The surface this binder covers on the zinc chelation protein SecC, from Halomonadaceae, combines a face of helices bearing aromatic and charged side chains, an extended loop whose backbone is open to hydrogen bonding, and neighboring loops and strands. The binder is a minibinder of 65 residues. All complexes described here are modeled, so every binding outcome is a prediction rather than a measurement.

Target sequence, possibly one domain of the protein: MKVPDISKPYVRRFCESVVPRARPERVKHQPLVDAEAAECFRVVEAHVAANGGEAVIGWAIWEWRKVMIEAEFHAVWRDPNGKLLDLTPQGFKPPRILFVPDPQRQYEGVQVNNIRRPLREDERITRYIDLWQQRFELLNEGDLANQHGLVGVSELRLGEIEDAMYQTRRSLALDFGPG

Starting binder: MKKILVVKSPSDGSSENTLTAYISKDGKTARIRGFSGNSPIEEKIVKLKKEPKTAKELVDLWEKA

This is the structural model for those sequences.
């Protein structure tokens, strides 16, 4: 996955589909030295408590070139001078992320699935997106939606969904490169 | 496969950042998958001395593998 180029019309249209009248920003990626990866709401909340400023909730925008574009529910820090900074480590180190503030959203202690759109007509892409949705639904059924940490899952269908995801991603990567 | 264990991030609003461990029938191995929305799905096979009982134990197994 890569940071999309906001100058592209399809990127702007995607951002507007996620947030009405979206105002995408290129936010400096400046992870805290000891920050836990994938803990963006906790990281930002703790940083606000120690340093002031505020949490800004919205969507980090990612692209698998030629395959799909996606929005990940995310939080960044607005410092006391109004500058946005992305404090959470990523699997790679982009100098900036593409971020769309969503002032109508709050973090409510439950997970929100990524929003995904195909960039081309290919049944493997729509299948991959659907498998992510099925996985999300299994992991967030009923009481699971409020559970964190280590949870037991008795549904063997999760293994089948994840196997299909792995094979479908591999098939797409052979044609379009690693996502 | 005996059971499936999942680590869900306590403060990540995305379901994409998880570890899924598939524990073998004899409890001696695990196949662990790391999911991240912006990274390839990674998979590691680890030997177990005991079944992990906490999220930290599973994360430690993943990171050391």
């Amino acid at each position: 996955m890569k940071v999309p180029d906001i100058s592209k019309p399809y990127v702007r249209r995607f951002c507007e589909s996620v947030v009405p009248r979206a105002r995408p920003e290129r936010v400096k990626h400046q992870p805290l030295v000891d920050a836990e990866a994938a803990e963006c709401f906790r990281v930002v909340e703790a940083h606000v408590a120690a340093n002031g400023g505020e949490a800004v909730i919205g969507w980090a925008i990612w692209e698998w070139r030629k395959v799909m574009i996606e929005a990940e529910f995310h939080a960044v820090w607005r410092d006391p001078n109004g500058k946005l900074l992305d404090l959470t480590p990523q699997g790679f180190k982009p100098p900036r992320i593409l971020f769309v503030p969503d002032p109508q959203r709050q973090y409510e202690g439950v997970q929100v699935n990524n929003i995904r759109r195909p960039l081309r007509e290919d049944e493997r892409i729509t299948r991959y997106i659907d498998l992510w949705q099925q996985r999300f639904e299994l992991l967030n059924e009923g009481d699971l939606a409020n559970q964190h940490g280590l949870v037991g899952v008795s549904e063997l269908r999760l293994g089948e969904i994840e196997d299909a995801m792995y094979q479908t991603r591999r098939s797409l990567a052979l044609d379009f490169g690693p996502g | 496969m005996k059971k499936i264990l999942v680590v869900k991030s306590p403060s990540d609003g995305s379901s994409e950042n998880t570890l899924t461990a598939y524990i073998s029938k004899d409890g001696k191995t695990a196949r662990i998958r790391g999911f991240s929305g912006n990274s390839p799905i990674e998979e590691k096979i680890v030997k177990l001395k005991k079944e992990p009982k906490t999220a930290k134990e599973l994360v430690d197994l993943w990171e050391k593998a």

At the start, the binder's first strand pairs with the backbone of target Gly149, Val151 and Val153, while binder Phe35 lies against the helices. Each trial makes one or more replacements in the template, meaning the best design so far, and is compared with it.

Trial 1 changes binder Ser9 to Asn. This loop serine hydrogen bonds with target Ala38, Glu39 and His148. The variant comes out level in the prediction, and the template stays. Asn9 only rests against Glu39, which suggests that the serine's bonds add little overall.

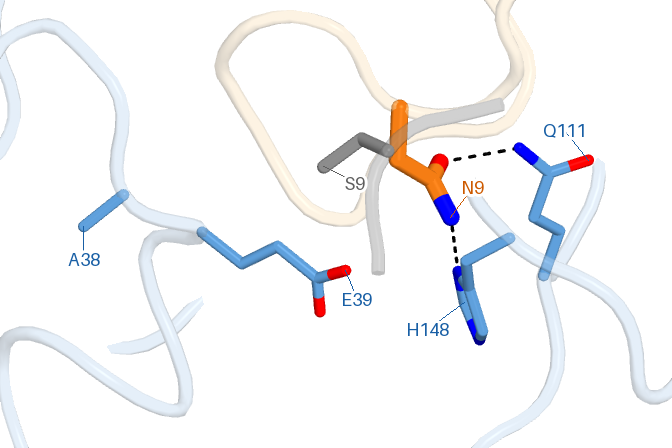
Ser9 to Asn, with the old side chain gray, the new one orange, and target Ala38, Glu39, Gln111 and His148 blue. Each close-up shows one of several predicted models, with close polar atoms joined by dashes; only those that persist from model to model count as bonds in the text.

Trial 2 takes binder Pro52 to Asp, at a loop position that grazes target Leu150. The prediction is essentially unchanged, so proline remains. Asp52 has no lasting contact with the target and probably lies too far out to matter.

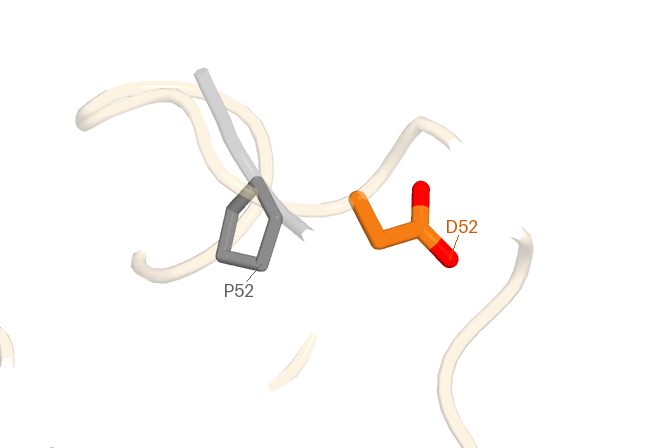
Pro52 to Asp, with no target residue near enough to draw.

Trial 3 makes two replacements in binder loops, Glu16 to Asp and Asn38 to Glu. Glu16 forms a salt bridge with target Arg116 and touches Asn114 and Trp132; Asn38 bonds to target Gln90 and touches Phe92. The pair ties with the template and is dropped. Asp16 keeps the bridge and bonds to Asn114, but sits near target Glu70, while Glu38 sits near target Glu72. Repulsion between like charges may offset any gain.

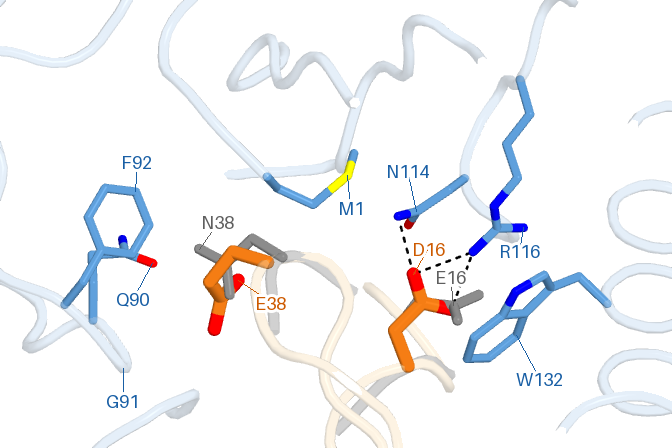
Glu16 to Asp and Asn38 to Glu, with target Gln90, Phe92, Asn114, Arg116 and Trp132.

Trial 4 combines binder Ser9 to Gln with Thr18 to Ser. Ser9 bonds to target Ala38, Glu39 and His148, and Thr18, on the second strand, to target Arg135. This design comes out ahead in the prediction and becomes the template. Gln9 touches Ala38 and bonds through its backbone to target Gln111, while Ser18 has no persistent partner. The binder shifts, bringing its Pro10 against target Phe41, Tyr107 and Val112. The new seating may explain the gain, but neither replacement can be credited alone.

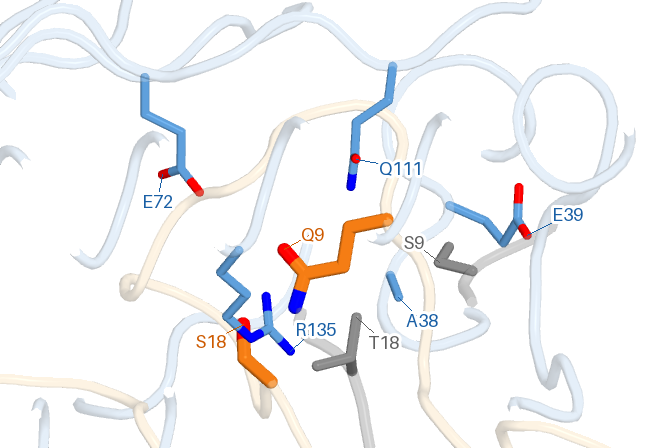
Ser9 to Gln and Thr18 to Ser, with target Ala38, Glu39, Glu72, Gln111 and Arg135.

In trial 5 the replacement is binder Lys3 to Arg, on the first strand, where lysine brushes target Val153. The variant falls behind in the prediction and is set aside. Arg3 finds no stable partner, and binder Ser11 loses contact with target Phe73. These small changes do not clearly explain the result.

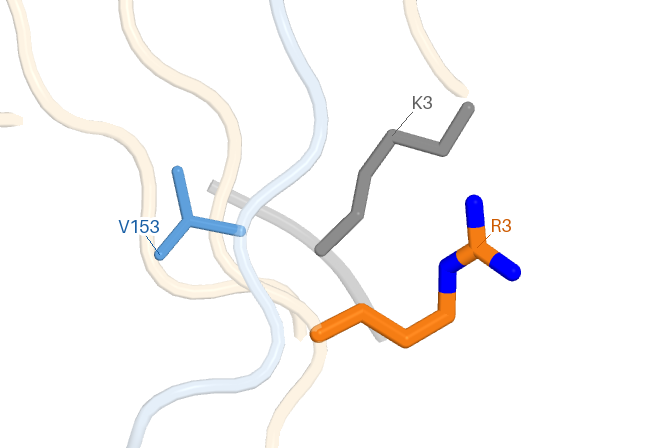
Lys3 to Arg, with target Val153.

Trial 6 changes binder Ser11 to Glu, Glu16 to Pro and Pro40 to Ser. In this template, loop residue Ser11 bonds to target Glu72 and touches Phe73, Glu16 skims the target around Ala38 and Pro89, and Pro40, on the fourth strand, grazes target Pro178. The prediction puts the variant ahead, and all three replacements are carried forward. None of the new residues makes more than a glancing contact. The binder moves, however, setting its Val6 against target Val153 and its Val7 against Leu150, so the benefit may be indirect, perhaps through a reshaped loop.

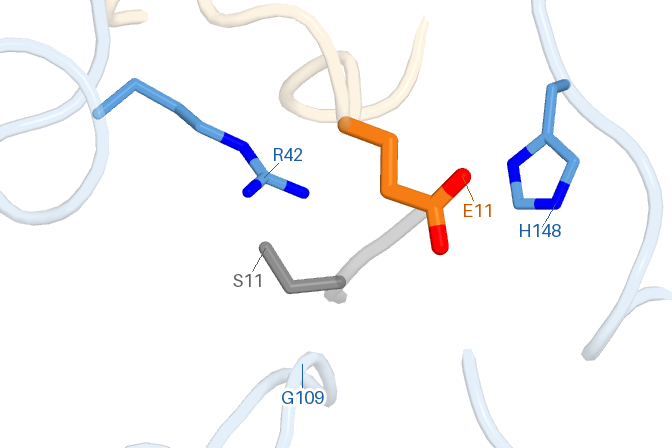
Ser11 to Glu, with the old binder overlaid on the new placement, beside target Arg42, Gly109 and His148.

Trial 7 brings together binder Gln9 to Lys, Ser15 to Glu and Phe35 to Leu. Gln9 touches target Glu39 and bonds to Gln111, and loop residue Ser15 brushes target Ala37. Phe35, on the third strand, nestles among target Trp132, Arg135, Glu162 and Met165. The design comes out far behind in the prediction and is discarded. Leu35 keeps the same neighbors, and Glu15 gains a salt bridge with target Arg116. Lys9, though, takes up the site around target Asn140 that binder Lys8 holds in the starting design, and binder Ile4 loses its backbone bond to target Val153. The first strand seems to slip out of register, which may cost more than the new contacts return.

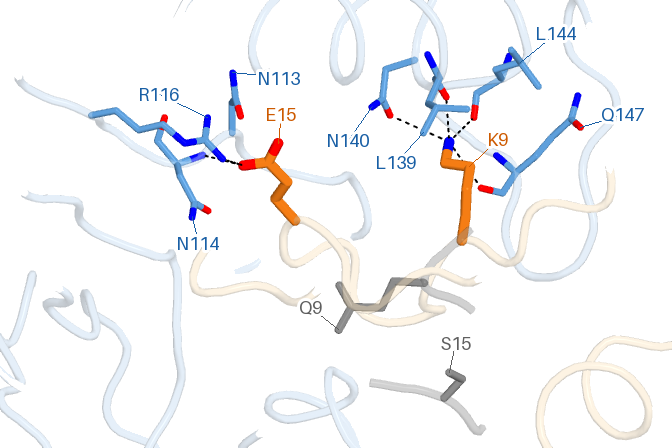
Gln9 to Lys and Ser15 to Glu, with target Asn114, Arg116, Leu139, Asn140, Leu144 and Gln147.

Trial 8 tests binder Ile4 to Thr, Ser15 to Asp and Phe35 to Gly. Ile4 lies against target Val153 and pairs with its backbone, Ser15 grazes Ala37, and Phe35 covers the patch around Trp132. The result trails far behind in the prediction, leaving the template in place. In the shifted complex, Thr4 retains only the backbone bond, Asp15 just reaches target Glu72, and Gly35 holds nothing. Lost hydrophobic contact is a likely cause, though the replacements cannot be separated.

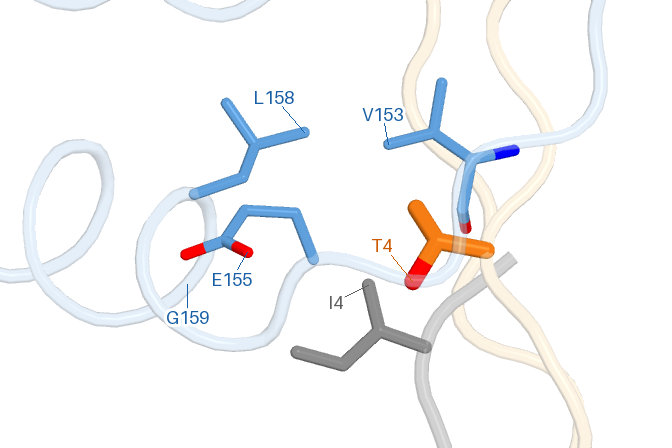
Ile4 to Thr, with target Val153, Glu155, Leu158 and Gly159.

Trial 9 returns to binder Lys3 to Arg, now in a template where the lysine has no regular contact. It comes out ahead in the prediction and is adopted. Arg3 forms a salt bridge with target Glu155, and binder Ile4 trades Val153 for Glu155 as its partner. The same replacement fell behind in trial 5, so the changes from trial 6 probably bring arginine within reach of the acid. A replacement's value depends on the sequence around it.

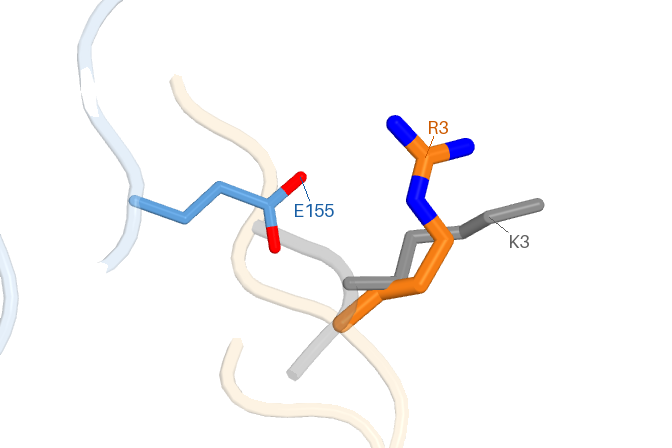
Lys3 to Arg, with target Glu155.

Trial 10 pairs binder Lys8 to Phe with Ser15 to Pro. Ser15 now has no steady partner. Lys8, on the first strand, hydrogen bonds to target Asn140 and the backbones of Leu139, Leu144 and Gln147, pairs with Gly149 and lies along Val151. The prediction places the variant far behind, and it is not kept. Phe8 holds none of these contacts, Pro15 only skims the target, and the Arg3 bridge breaks. A likely reason is that a phenyl ring cannot donate the hydrogen bonds that lysine's amino group does.

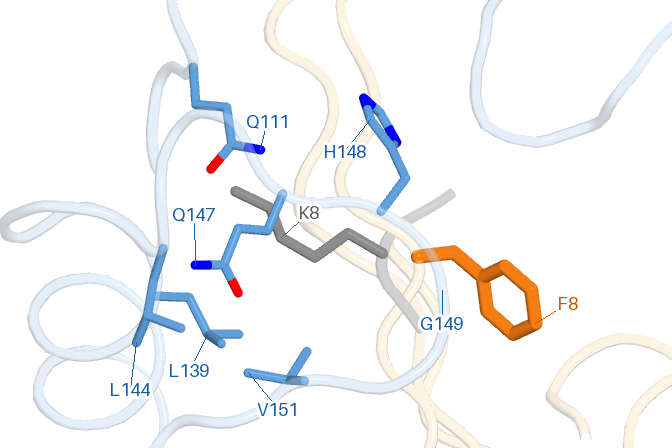
Lys8 to Phe, with target Leu139, Leu144, Gln147, Gly149 and Val151.

Trial 11 changes binder Ser15 to Pro and Gly37 to Pro. Ser15 is unengaged, while loop residue Gly37 bonds through its backbone to target Asn114. The two designs come out even in the prediction, so the template stands. Pro15 touches target Ala37, and Pro37 keeps the bond while meeting Glu72. Both loop positions appear to tolerate a rigid residue without profiting from it.

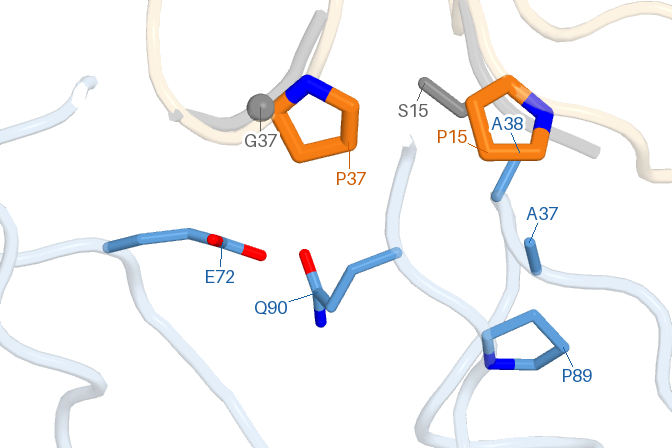
Ser15 to Pro and Gly37 to Pro, with target Ala37, Ala38, Glu72, Pro89 and Gln90.

Trial 12 makes binder Lys8 to Phe alone, replacing the side chain that bonds to target Leu139, Asn140, Leu144 and Gln147. It lands far behind in the prediction and is rejected. Phe8 merely brushes target Gly149 and Leu150, the binder shifts, and its Arg3 and Ile4 release target Glu155. This replacement is thus enough for a large loss, probably because lysine anchors the whole strand.

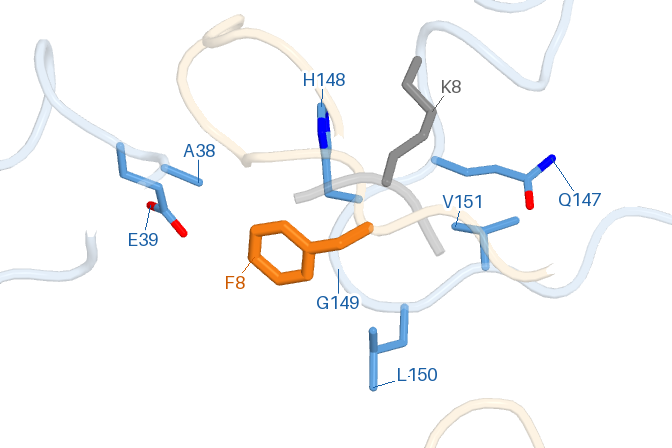
Lys8 to Phe, with target Ala38, Glu39 and Gln147 through Val151.

Trial 13 joins binder Lys8 to Phe with Arg33 to Leu and Gly37 to Pro. Lys8 and Gly37 have the bonds just described; Arg33, on the third strand, forms salt bridges with target Glu162 and Asp163 and touches Tyr166. The combination comes out far behind in the prediction and is dropped. With the binder displaced, Phe8 scarcely reaches Gly149, Leu33 retains only Tyr166, and Pro37 still bonds to Asn114. Losing Lys8 could account for this, so the cost of losing Arg33 is uncertain.

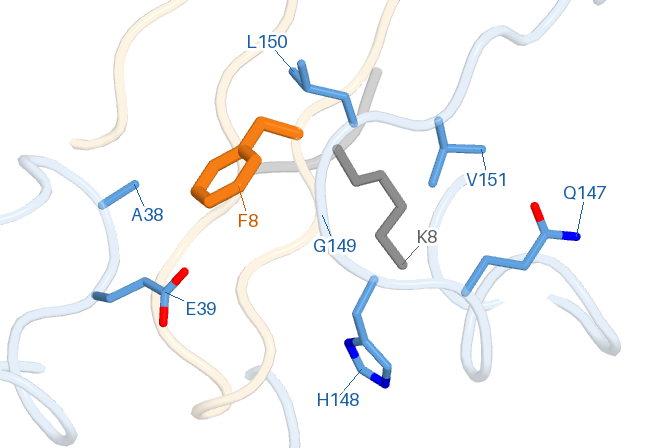
Lys8 to Phe in trial 13, with target Ala38, Glu39 and Gln147 through Val151.

Trial 14 uses binder Lys8 to Phe and Gly37 to Pro, at the positions bonded to the target's Asn140 site and to Asn114. This version finishes behind in the prediction, and the template is retained. The binder resettles with Phe8 against target Glu39, Gly149 and Leu150, and Pro37 keeps its bond. Binder Arg3 switches to target Asp163, and binder Leu5 pairs with Val153. This alternative arrangement may explain why the loss is milder than with Phe8 alone.

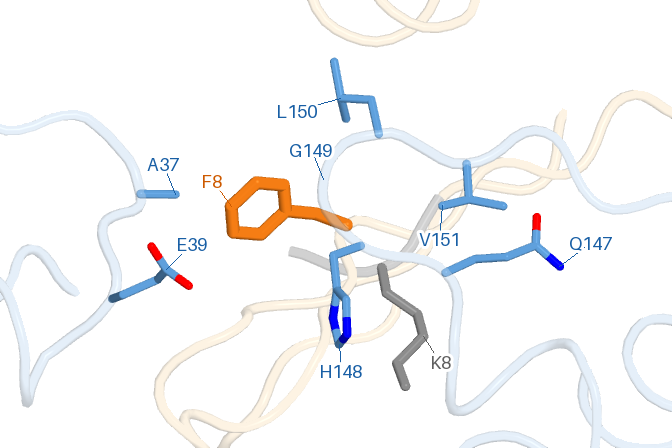
Lys8 to Phe in trial 14, with target Ala37, Glu39 and Gln147 through Val151.

Trial 15 couples binder Lys8 to Phe with Arg33 to Leu, replacing the partners of the target's Asn140 site and of Glu162 and Asp163. In the prediction it falls far behind, and neither replacement is kept. The shifted binder sets Phe8 against target Ala38, Glu39, Gly149 and Leu150, while Leu33 touches only Tyr166. Such packing apparently cannot repay the missing polar bonds.

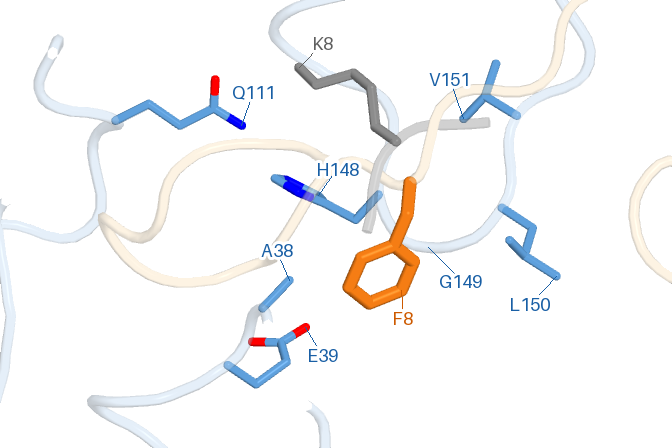
Lys8 to Phe in trial 15, with target Ala38, Glu39, Gln111 and His148 through Val151.

Trial 16 changes binder Val6 to Ala and Ile41 to Asn. Val6, on the first strand, fits against target Leu139, Val151 and Leu158; Ile41, on the fourth, rests on target Trp132 and Arg169. The variant comes out behind in the prediction, so the template holds. Ala6 keeps only its backbone bond to Val151, while Asn41 bonds to target Tyr128, Tyr166 and Arg169. Binder Arg3 and Arg33 lose their bridges to Glu155 and Glu162, respectively. The new hydrogen bonds probably fail to make up for those bridges and the lost hydrophobic contact.

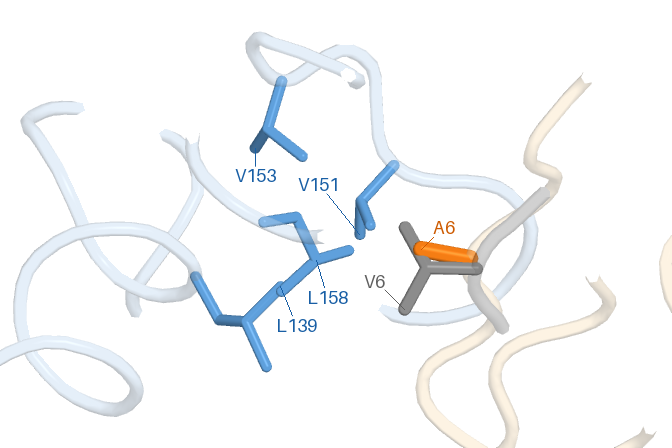
Val6 to Ala, with target Leu139, Val151, Val153 and Leu158.

The best design is the template from trial 9, carrying Lys3 to Arg, Ser9 to Gln, Ser11 to Glu, Glu16 to Pro, Thr18 to Ser and Pro40 to Ser. It comes out far ahead of the starting binder in the prediction, with a confidently modeled interface.

Final binder: MKRILVVKQPEDGSSPNSLTAYISKDGKTARIRGFSGNSSIEEKIVKLKKEPKTAKELVDLWEKA

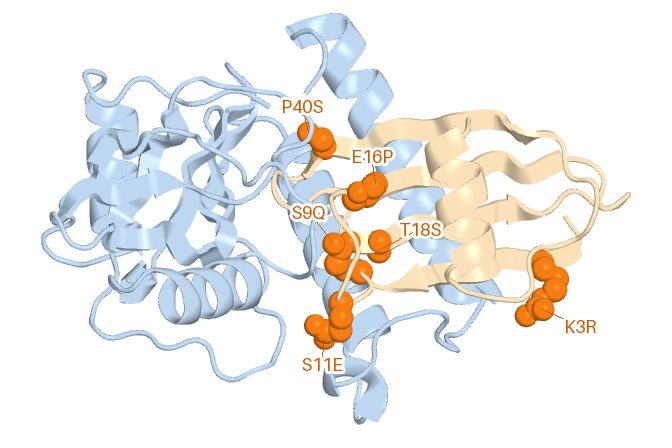
The whole final complex, with the target pale blue, the binder pale orange and side chains that differ from the start as orange spheres.

Against this target, the predictions favor a first strand held in register along the loop around target Val151. The clearest preference is for lysine at binder position 8, donating hydrogen bonds to target Asn140 and the nearby backbone. Arginine at position 3 helps when it can reach target Glu155.

The predictions also appear to favor hydrophobic side chains at binder positions 6, 35 and 41, though this evidence comes from combined replacements: valine against target Leu139, Val151 and Leu158, phenylalanine against Trp132 and Met165, and isoleucine against Trp132 and Arg169. Polar partners complete the modeled interface, with binder Ser18 bonding to target Arg135, Thr20 and Tyr22 to Glu162, and Arg33 to Glu162 and Asp163. The binder's loops are generally more tolerant and may help by adjusting how it sits. What the predictions disfavor is phenylalanine at position 8, combinations that strip away hydrophobic contact, and changes that slide the first strand out of register, even when they add new bonds.